User: The target is a family 9 glycosyl transferase from Mesorhizobium: MLDRHHLRRNAFIAVHAGASFEGRRWQPERFAMAIDEISRETGLDFVLVGGPDERMPAERIVDKTVSPVVNLVGTMPLETLLAILKQARLFLGNESGPMHMAAAVGTPVVGLYGLTDPATWGPVDVPGIALQPPMPCACVARELCRWPDPSKACCVWRLEVRPVVGAVREVLSRTVKDVEHAH

The starting design is a 67-residue minibinder: MRLVFYHYGGFRIKVKTIRSDEAVLRLIEIDDERYLVREDEDRVKIYRLDPETGELELVAEFENERR

The predicted pose of the binder on its target:
Amino acid sequence: MLDRHHLRRNAFIAVHAGASFEGRRWQPERFAMAIDEISRETGLDFVLVGGPDERMPAERIVDKTVSPVVNLVGTMPLETLLAILKQARLFLGNESGPMHMAAAVGTPVVGLYGLTDPATWGPVDVPGIALQPPMPCACVARELCRWPDPSKACCVWRLEVRPVVGAVREVLSRTVKDVEHAH
Amino acid sequence: MRLVFYHYGGFRIKVKTIRSDEAVLRLIEIDDERYLVREDEDRVKIYRLDPETGELELVAEFENERR
Repeated sequence: MLDRHHLRRNAFIAVHAGASFEGRRWQPERFAMAIDEISRETGLDFVLVGGPDERMPAERIVDKTVSPVVNLVGTMPLETLLAILKQARLFLGNESGPMHMAAAVGTPVVGLYGLTDPATWGPVDVPGIALQPPMPCACVARELCRWPDPSKACCVWRLEVRPVVGAVREVLSRTVKDVEHAH
Repeated sequence: MRLVFYHYGGFRIKVKTIRSDEAVLRLIEIDDERYLVREDEDRVKIYRLDPETGELELVAEFENERR
């Protein structure tokens, strides 16, 4: 899989832009902006992962980025996903099953949290950052939503690009890896 | 190979890690599927446990560039 796309082990970020509910997804446009900034700073490649229900967010990311992005969203077997996540330098994405799979194989994590409590659902036993919006969403506290579509209420929408890029930078700096595969 | 149907929310993950001088072993259970990830200095091998035979099927193998 990686060889067919000219991907180097430990030199790409696995990105999961999906979630169990659409309202818990960070905007594809913001993922695209973060990818472009991280790509410029690091030169790392990017791989999109996700289930068949998540093709639309992935397609938006590909359309909006100017950086090379490999889109692997679809009916991927779990063992293939595990192998991709194990080979990733870092996982970036919404709090989700794939995030916990990345943690399970020891891959550093930057997780994006809306209504989910990082104290309960944070990545376990790996280096990582669980990002929350700086202000609590009113819908969390009062069961009311000020988003344009209340049925899709999502505090994660309030996460800005710069803090996400900063978290990735920080986790990369804390997780020095030997990527000299020429040896 | 059988494609495992996956939706990326709500499934149960259990992990047990065993560390030794030679290798790190991770037993990973995702719902009813069991995987063994063996990582040593040179290689990473991912096996799927066949629930009927108890045998390990190698399903992925690659060089270890994570140290």

Where does it sit?

Advisor: Its strands lie across two helical stretches of the target, one including Leu78, Glu79, Leu82 and Lys86, the other His100, Met101 and Ala104. All structures and binding effects here are computed, not measured, and may be mistaken.

User: Each candidate mutates the incumbent, the best binder so far. Take E65L with R67E, in the binder's tail. Glu65 rests on the target's Asn10, and Arg67 grazes Asp178. How does this fare?

Advisor: About equally in the predictions, so the incumbent stays. Leu65 lies against the target's Arg9, Asp178, Val179 and Glu180, while Glu67 brushes Lys177. The new contacts bring no evident net gain.

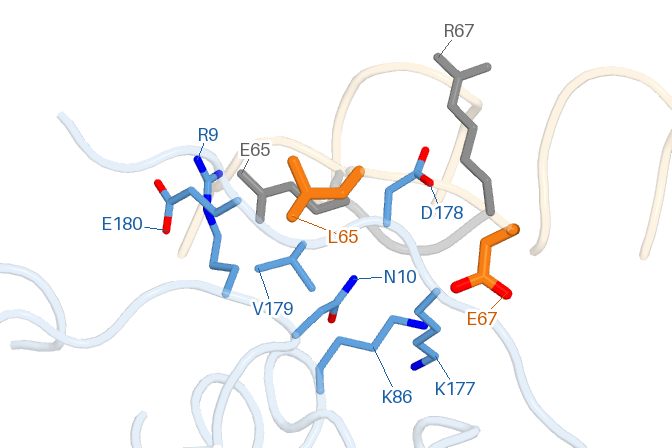
E65L and R67E near the target's Arg9 and Lys177 to Glu180, with old side chains gray, new ones orange and target residues blue. Dashes in these pictures mark polar contacts in a single prediction; the text follows the consensus of the predictions, so the two can differ.

User: Do H7Y and V59N make a better or worse binder? Loop residue His7 has no steady contact, and Val59, on strand 6, touches the target's Glu79.

Advisor: A worse one, as predicted, with no reliable binding pose. Asparagine may suit the strand less than β-branched valine, but either mutation could be responsible.

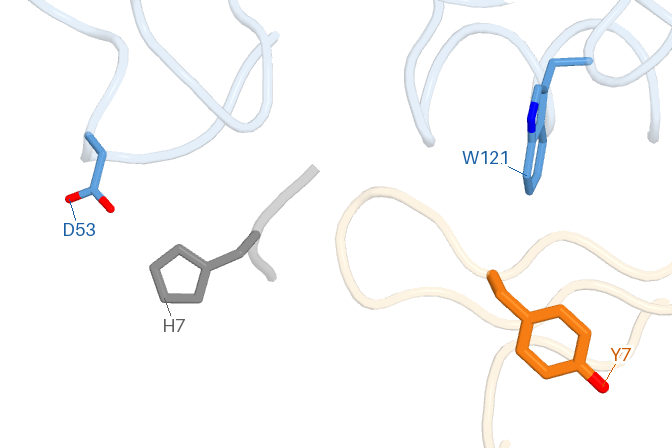
H7Y near the target's Asp53 and Trp121, with the variant laid onto the incumbent's pose.

User: With E65Y alone, replacing the glutamate against the target's Asn10, is binding tighter or looser?

Advisor: Predicted tighter, and this becomes the incumbent. Tyr65 meets the target's Arg9, Asp178, Val179 and Glu180. Leucine reached the same residues, so the broad ring may cover them better, though R67E clouds that comparison.

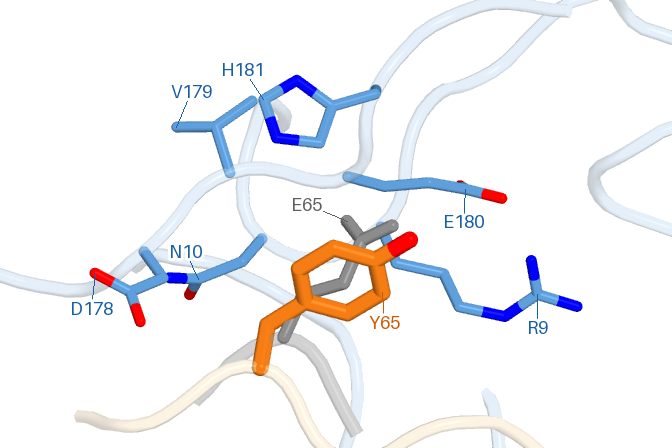
E65Y with the target's Arg9, Asn10 and Asp178 to His181.

User: Are Y6F and A60E likely to harm binding? Loop residue Tyr6 touches the target's Ser96, Gly97, His100 and Trp121. Ala60, on strand 6, only grazes Ala83.

Advisor: No, they are likely beneficial, and both carry forward. Phe6 keeps those contacts except Trp121. Glu60 reaches the target's Glu79, Thr80 and Ala83 and hydrogen-bonds to Thr80, while the binder's Phe62 leaves Arg9. The longer reach at 60 plausibly helps, but neither mutation is isolated.

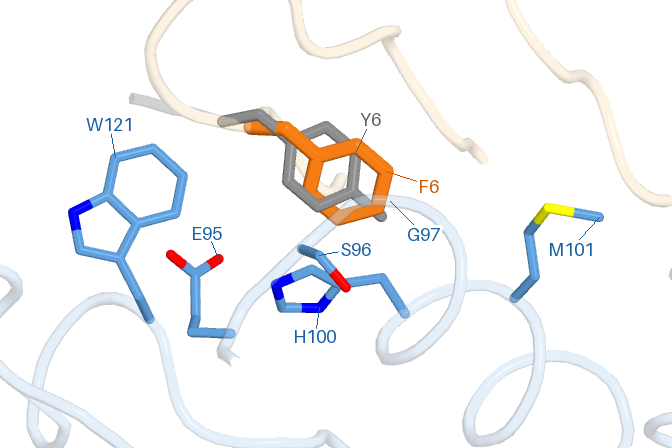
Y6F with the target's Ser96, Gly97, His100 and Trp121.

User: Do F5Y and F62N improve binding? Loop residue Phe5 brushes the target's Trp121, and Phe62, on strand 6, covers Ala83, Lys86 and Gln87.

Advisor: No, predicted binding is far worse, and no dependable pose emerges. Small, polar asparagine probably cannot replace the ring's packing, though the added hydroxyl at 5 may also matter.

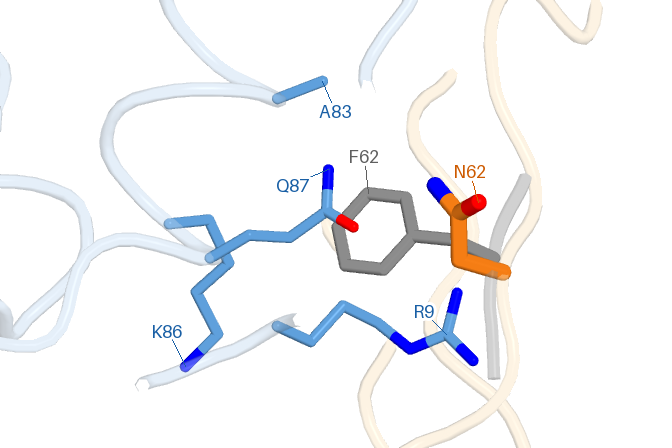
F62N by the target's Ala83, Lys86 and Gln87, with the variant laid onto the incumbent's pose.

User: How do Y35F and V59R fare? Tyr35, on strand 4, touches the target's Leu78, Glu79 and Leu82 and hydrogen-bonds to Glu79. Val59 also rests on Glu79.

Advisor: Better in the model, giving a new incumbent. Phe35 keeps the packing without the hydrogen bond, and Arg59 forms a salt bridge with Glu79. The binder's Arg48 loses its own bridge to that residue, and its Glu33 comes close with a like charge. The ring for packing and arginine for charge may divide the work better, but the credit belongs to the pair.

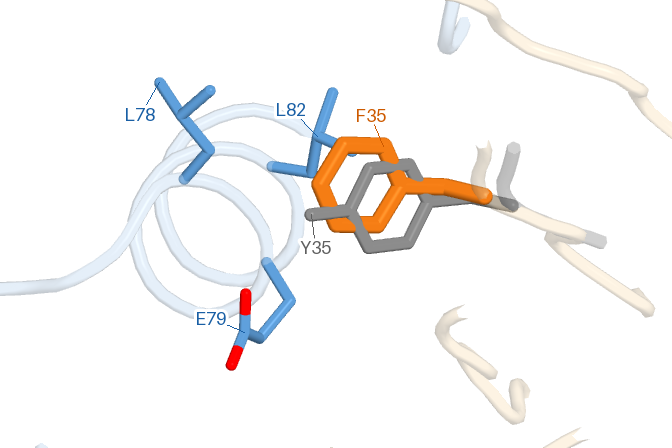
Y35F with the target's Leu78, Glu79 and Leu82.

User: Do F62L and Y65W make a better or worse binder? Phe62 covers the target's Ala83, Lys86 and Gln87, while Tyr65 now only skims Arg9 and Asp178.

Advisor: A worse one by prediction. Leu62 retains Ala83 and Gln87 but misses Lys86, and Trp65 merely grazes Asp178 and Val179. Leucine may lack the reach of the ring, with tryptophan offering little in return.

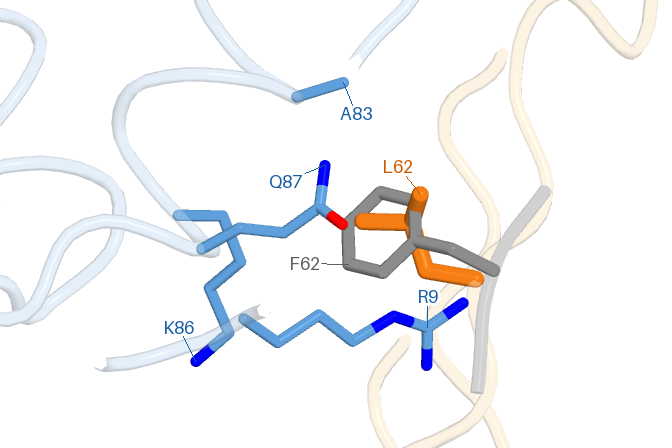
F62L with the target's Ala83, Lys86 and Gln87.

User: Is R26F tighter or looser? Arg26, on strand 3, sits near the target's similarly charged Lys86, touches Val105 and hydrogen-bonds to the backbone of Ala104.

Advisor: Looser, as computed. Phe26 keeps only Val105. Elsewhere the binder's Arg2 loses its salt bridge to Asp125 and its Ile28 leaves Ala104, although its Tyr65 gains Asn10. The backbone hydrogen bond appears worth more than relief from the like charge, perhaps because it steadies neighboring contacts.

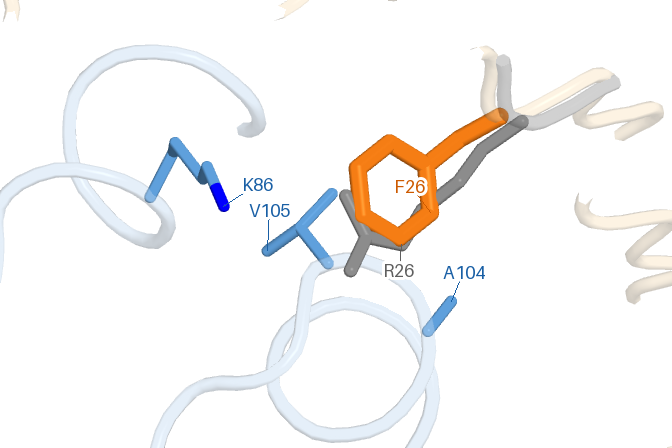
R26F with the target's Lys86, Ala104 and Val105.

User: Are R2S and F62S likely to be harmful? Arg2, on strand 1, touches the target's Val124 and forms a salt bridge with Asp125. Phe62 covers Ala83, Lys86 and Gln87.

Advisor: Yes, likely harmful. Ser2 has no lasting contact, and Ser62 only brushes the target's Arg9 and Gln87. Serine seems too short in both places, though the two losses cannot be separated.

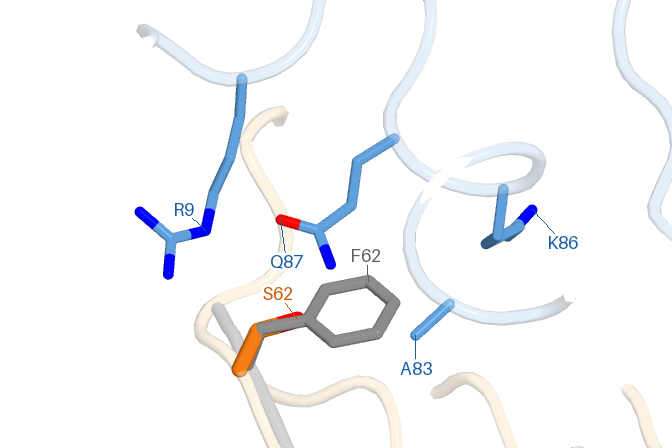
F62S with the target's Arg9, Ala83, Lys86 and Gln87.

User: Does F35L improve binding? Phe35 lies against the target's Leu78, Glu79 and Leu82.

Advisor: No, modelled binding falls. Leu35 touches the same residues, but the pose shifts and the binder's Ile28 picks up Leu82. A flat ring probably seats the binder better than a smaller, branched chain, so hydrophobicity alone seems insufficient.

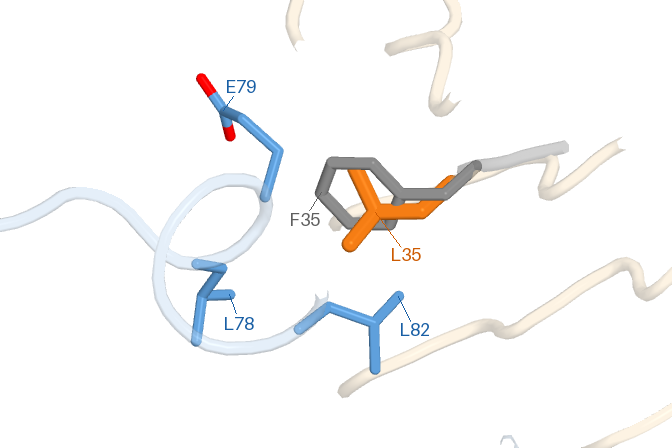
F35L with the target's Leu78, Glu79 and Leu82.

User: How do F5I and E60S fare? Phe5 grazes the target's Trp121. Glu60 touches Glu79, Thr80 and Ala83, hydrogen-bonding to Thr80.

Advisor: Far worse in the predictions, with no trustworthy pose. Serine may not reach Thr80. However, both candidates that alter Phe5 lose their pose, so it could have a structural role that its faint target contact does not reveal.

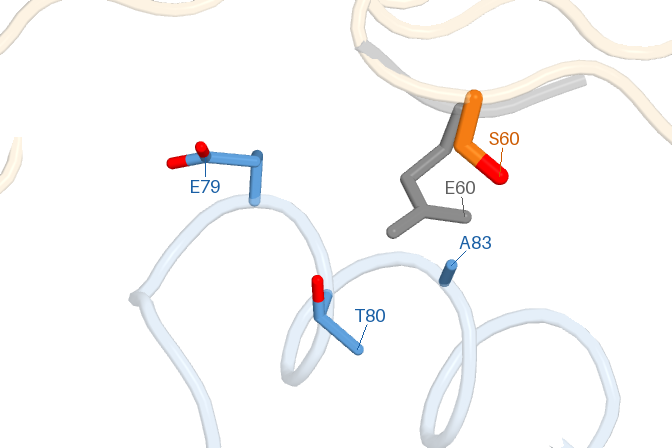
E60S by the target's Glu79, Thr80 and Ala83, with the variant laid onto the incumbent's pose.

User: Do H7W and F62L make a better or worse binder? His7 now hydrogen-bonds to the target's Arg24 and touches Trp121. Phe62 still covers Ala83, Lys86 and Gln87.

Advisor: A worse one, computationally. Trp7 holds no steady contact, and Leu62 again misses Lys86. That recurring loss suggests the ring matters, but losing histidine's hydrogen bond could contribute too.

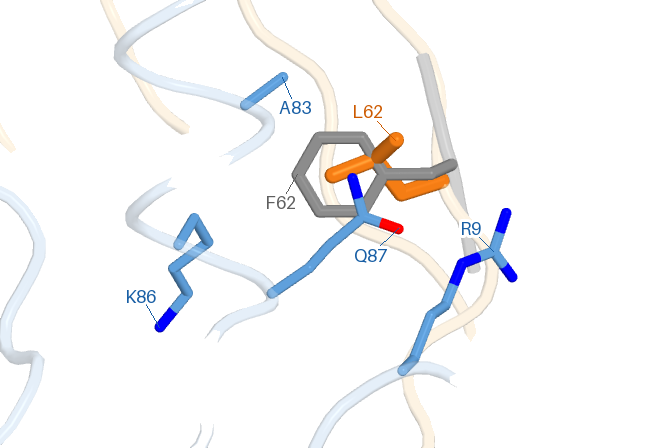
F62L against the target's Ala83, Lys86 and Gln87.

User: Is V4T tighter or looser? Val4, on strand 1, touches the target's His100.

Advisor: Neither; predicted affinity is about the same, and the incumbent stays. Thr4 makes no steady contact, and the binder's Phe11 leaves Met101. Threonine keeps valine's branched shape, and these contacts seem to count for little here.

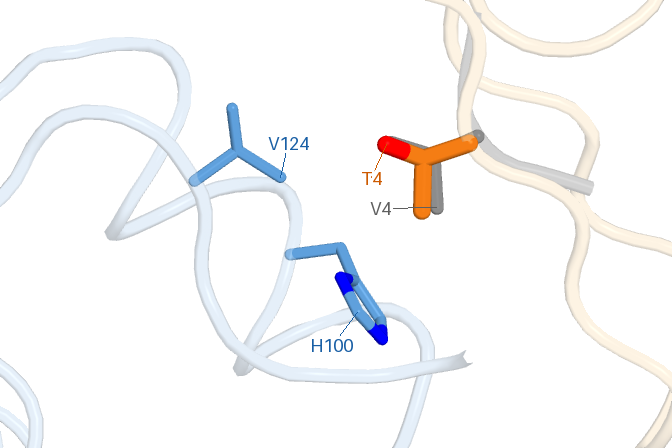
V4T with the target's His100 and Val124.

User: Are I30M and V44Y likely to be harmful? Ile30, on strand 3, nestles against the target's Leu78, Leu82 and Met101. Val44, on strand 5, touches Lys86.

Advisor: Yes, the predicted harm is large, and the pose becomes unreliable. Two compact, strand-favoring residues give way to longer ones, which may crowd the center of the interface. Either could be the cause.

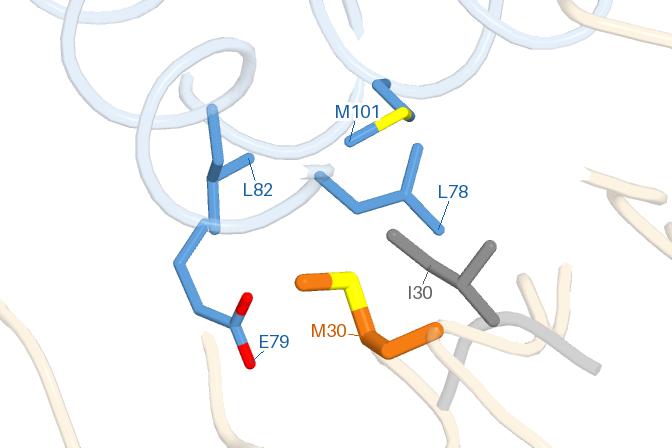
I30M by the target's Leu78, Leu82 and Met101, with the variant laid onto the incumbent's pose.

User: Do R26M and R59H improve binding? Arg26 touches the target's Val105 and hydrogen-bonds to Ala104's backbone near Lys86. Arg59 forms the salt bridge with Glu79.

Advisor: No, binding is expected to weaken. Met26 keeps only Val105, and His59 touches Glu79 with a hydrogen bond replacing the bridge. The binder's Ile28 leaves Ala104 and its Glu60 leaves Glu79, while its Tyr8 gains Glu143. The echo of R26F suggests that arginine's backbone bond matters, though the lost bridge may add to the cost.

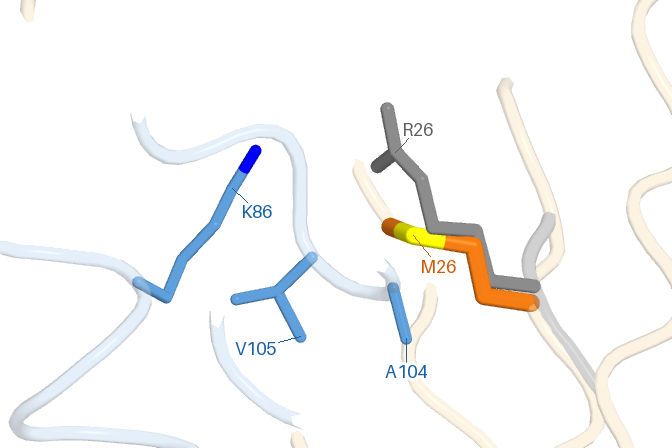
R26M with the target's Lys86, Ala104 and Val105.

User: How do E63P and Y65P fare? Glu63, on strand 6, forms a salt bridge with the target's Arg9. Tyr65 lightly touches Arg9 and Asp178.

Advisor: Better, as predicted, and both enter the incumbent. Pro63 rests on Arg9, and Pro65 lies against the target's Arg9, Lys86 and Gln87. Prolines restrict the backbone, so together they may hold the tail in a shape whose packing outweighs the lost salt bridge.

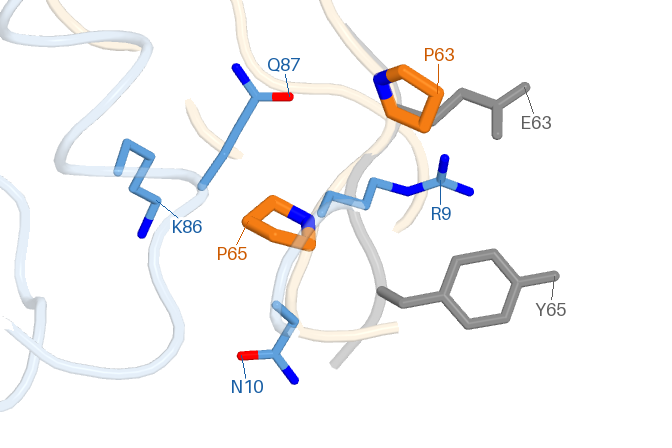
Y65P and E63P by the target's Arg9, Lys86 and Gln87, with the old binder laid onto the new pose.

User: Do I28M and E60R make a better or worse binder? Ile28, on strand 3, touches the target's Ala104. Glu60 lies against Glu79, Thr80 and Ala83, hydrogen-bonding to Thr80.

Advisor: A worse one in the model. Met28 trades Ala104 for Leu82 and Val105, while Arg60 keeps Glu79, Ala83 and the Thr80 bond. The binder's Arg66 gains a hydrogen bond to the target's Lys86 backbone but nears the positive Lys177. These contacts do not clearly explain the decline.

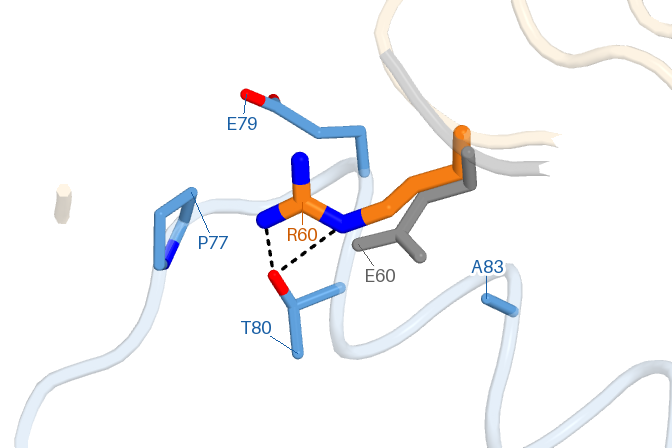
E60R with the target's Glu79, Thr80 and Ala83.

User: Is Y8T with E60H tighter or looser? Loop residue Tyr8 touches the target's Phe21 and Arg24 and makes a backbone hydrogen bond to Ser20. Glu60 holds its place on Glu79, Thr80 and Ala83.

Advisor: Predicted to be far looser, and in a different pose. Thr8 only brushes the target's Arg9. His60 ends up against His100, Ala103, Ala104 and Val124, hydrogen-bonding to His100 and the Val124 backbone. Changing two widely separated anchors probably undermines the original seating.

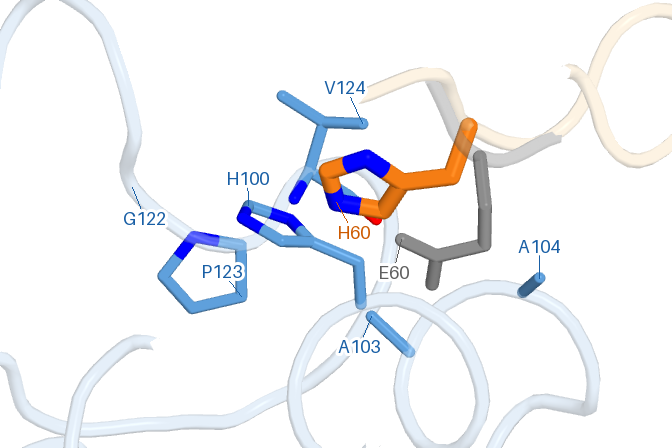
E60H by the target's His100, Ala103, Ala104 and Val124, with the old binder laid onto the new pose.

User: Which design is best overall?

Advisor: The one carrying Y6F, Y35F, V59R, A60E, E63P and E65P, the last by way of tyrosine. It is predicted to bind far better than the start, with a confidently modelled interface.

Its sequence is: MRLVFFHYGGFRIKVKTIRSDEAVLRLIEIDDERFLVREDEDRVKIYRLDPETGELELREEFPNPRR

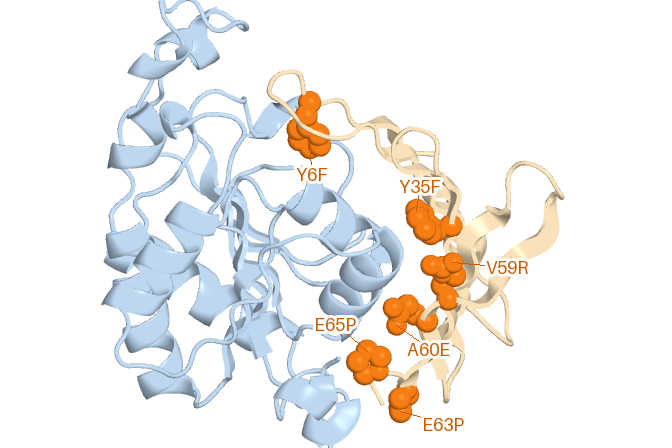
The final complex, with the target pale blue, the binder pale orange and side chains that differ from the start as orange spheres.

User: What does this target want from a binder?

Advisor: The predictions favor a nonpolar center over the target's Leu78, Leu82, Met101 and Ala104, supplied by the binder's Phe11, Ile13, Val15, Ile28, Ile30, Phe35 and Ile46. They prefer a ring to leucine at 35, and arginine at 26, where it can bond to the target's Ala104 backbone despite the nearby Lys86.

Other preferences come from paired mutations and are less certain. They include phenylalanine at 62 across the target's Ala83, Lys86 and Gln87, arginine at 59 for Glu79, glutamate at 60 for Thr80, arginine at 2 for Asp125, tyrosine at 8 against Phe21 and Arg24, and prolines at 63 and 65 beside Arg9.

The predictions discourage nonpolar replacements for the binder's Arg26 and smaller side chains at 35 or 62. More tentatively, they argue against altering its Phe5 or His7, or lengthening the compact strand residues at 28, 30 and 44.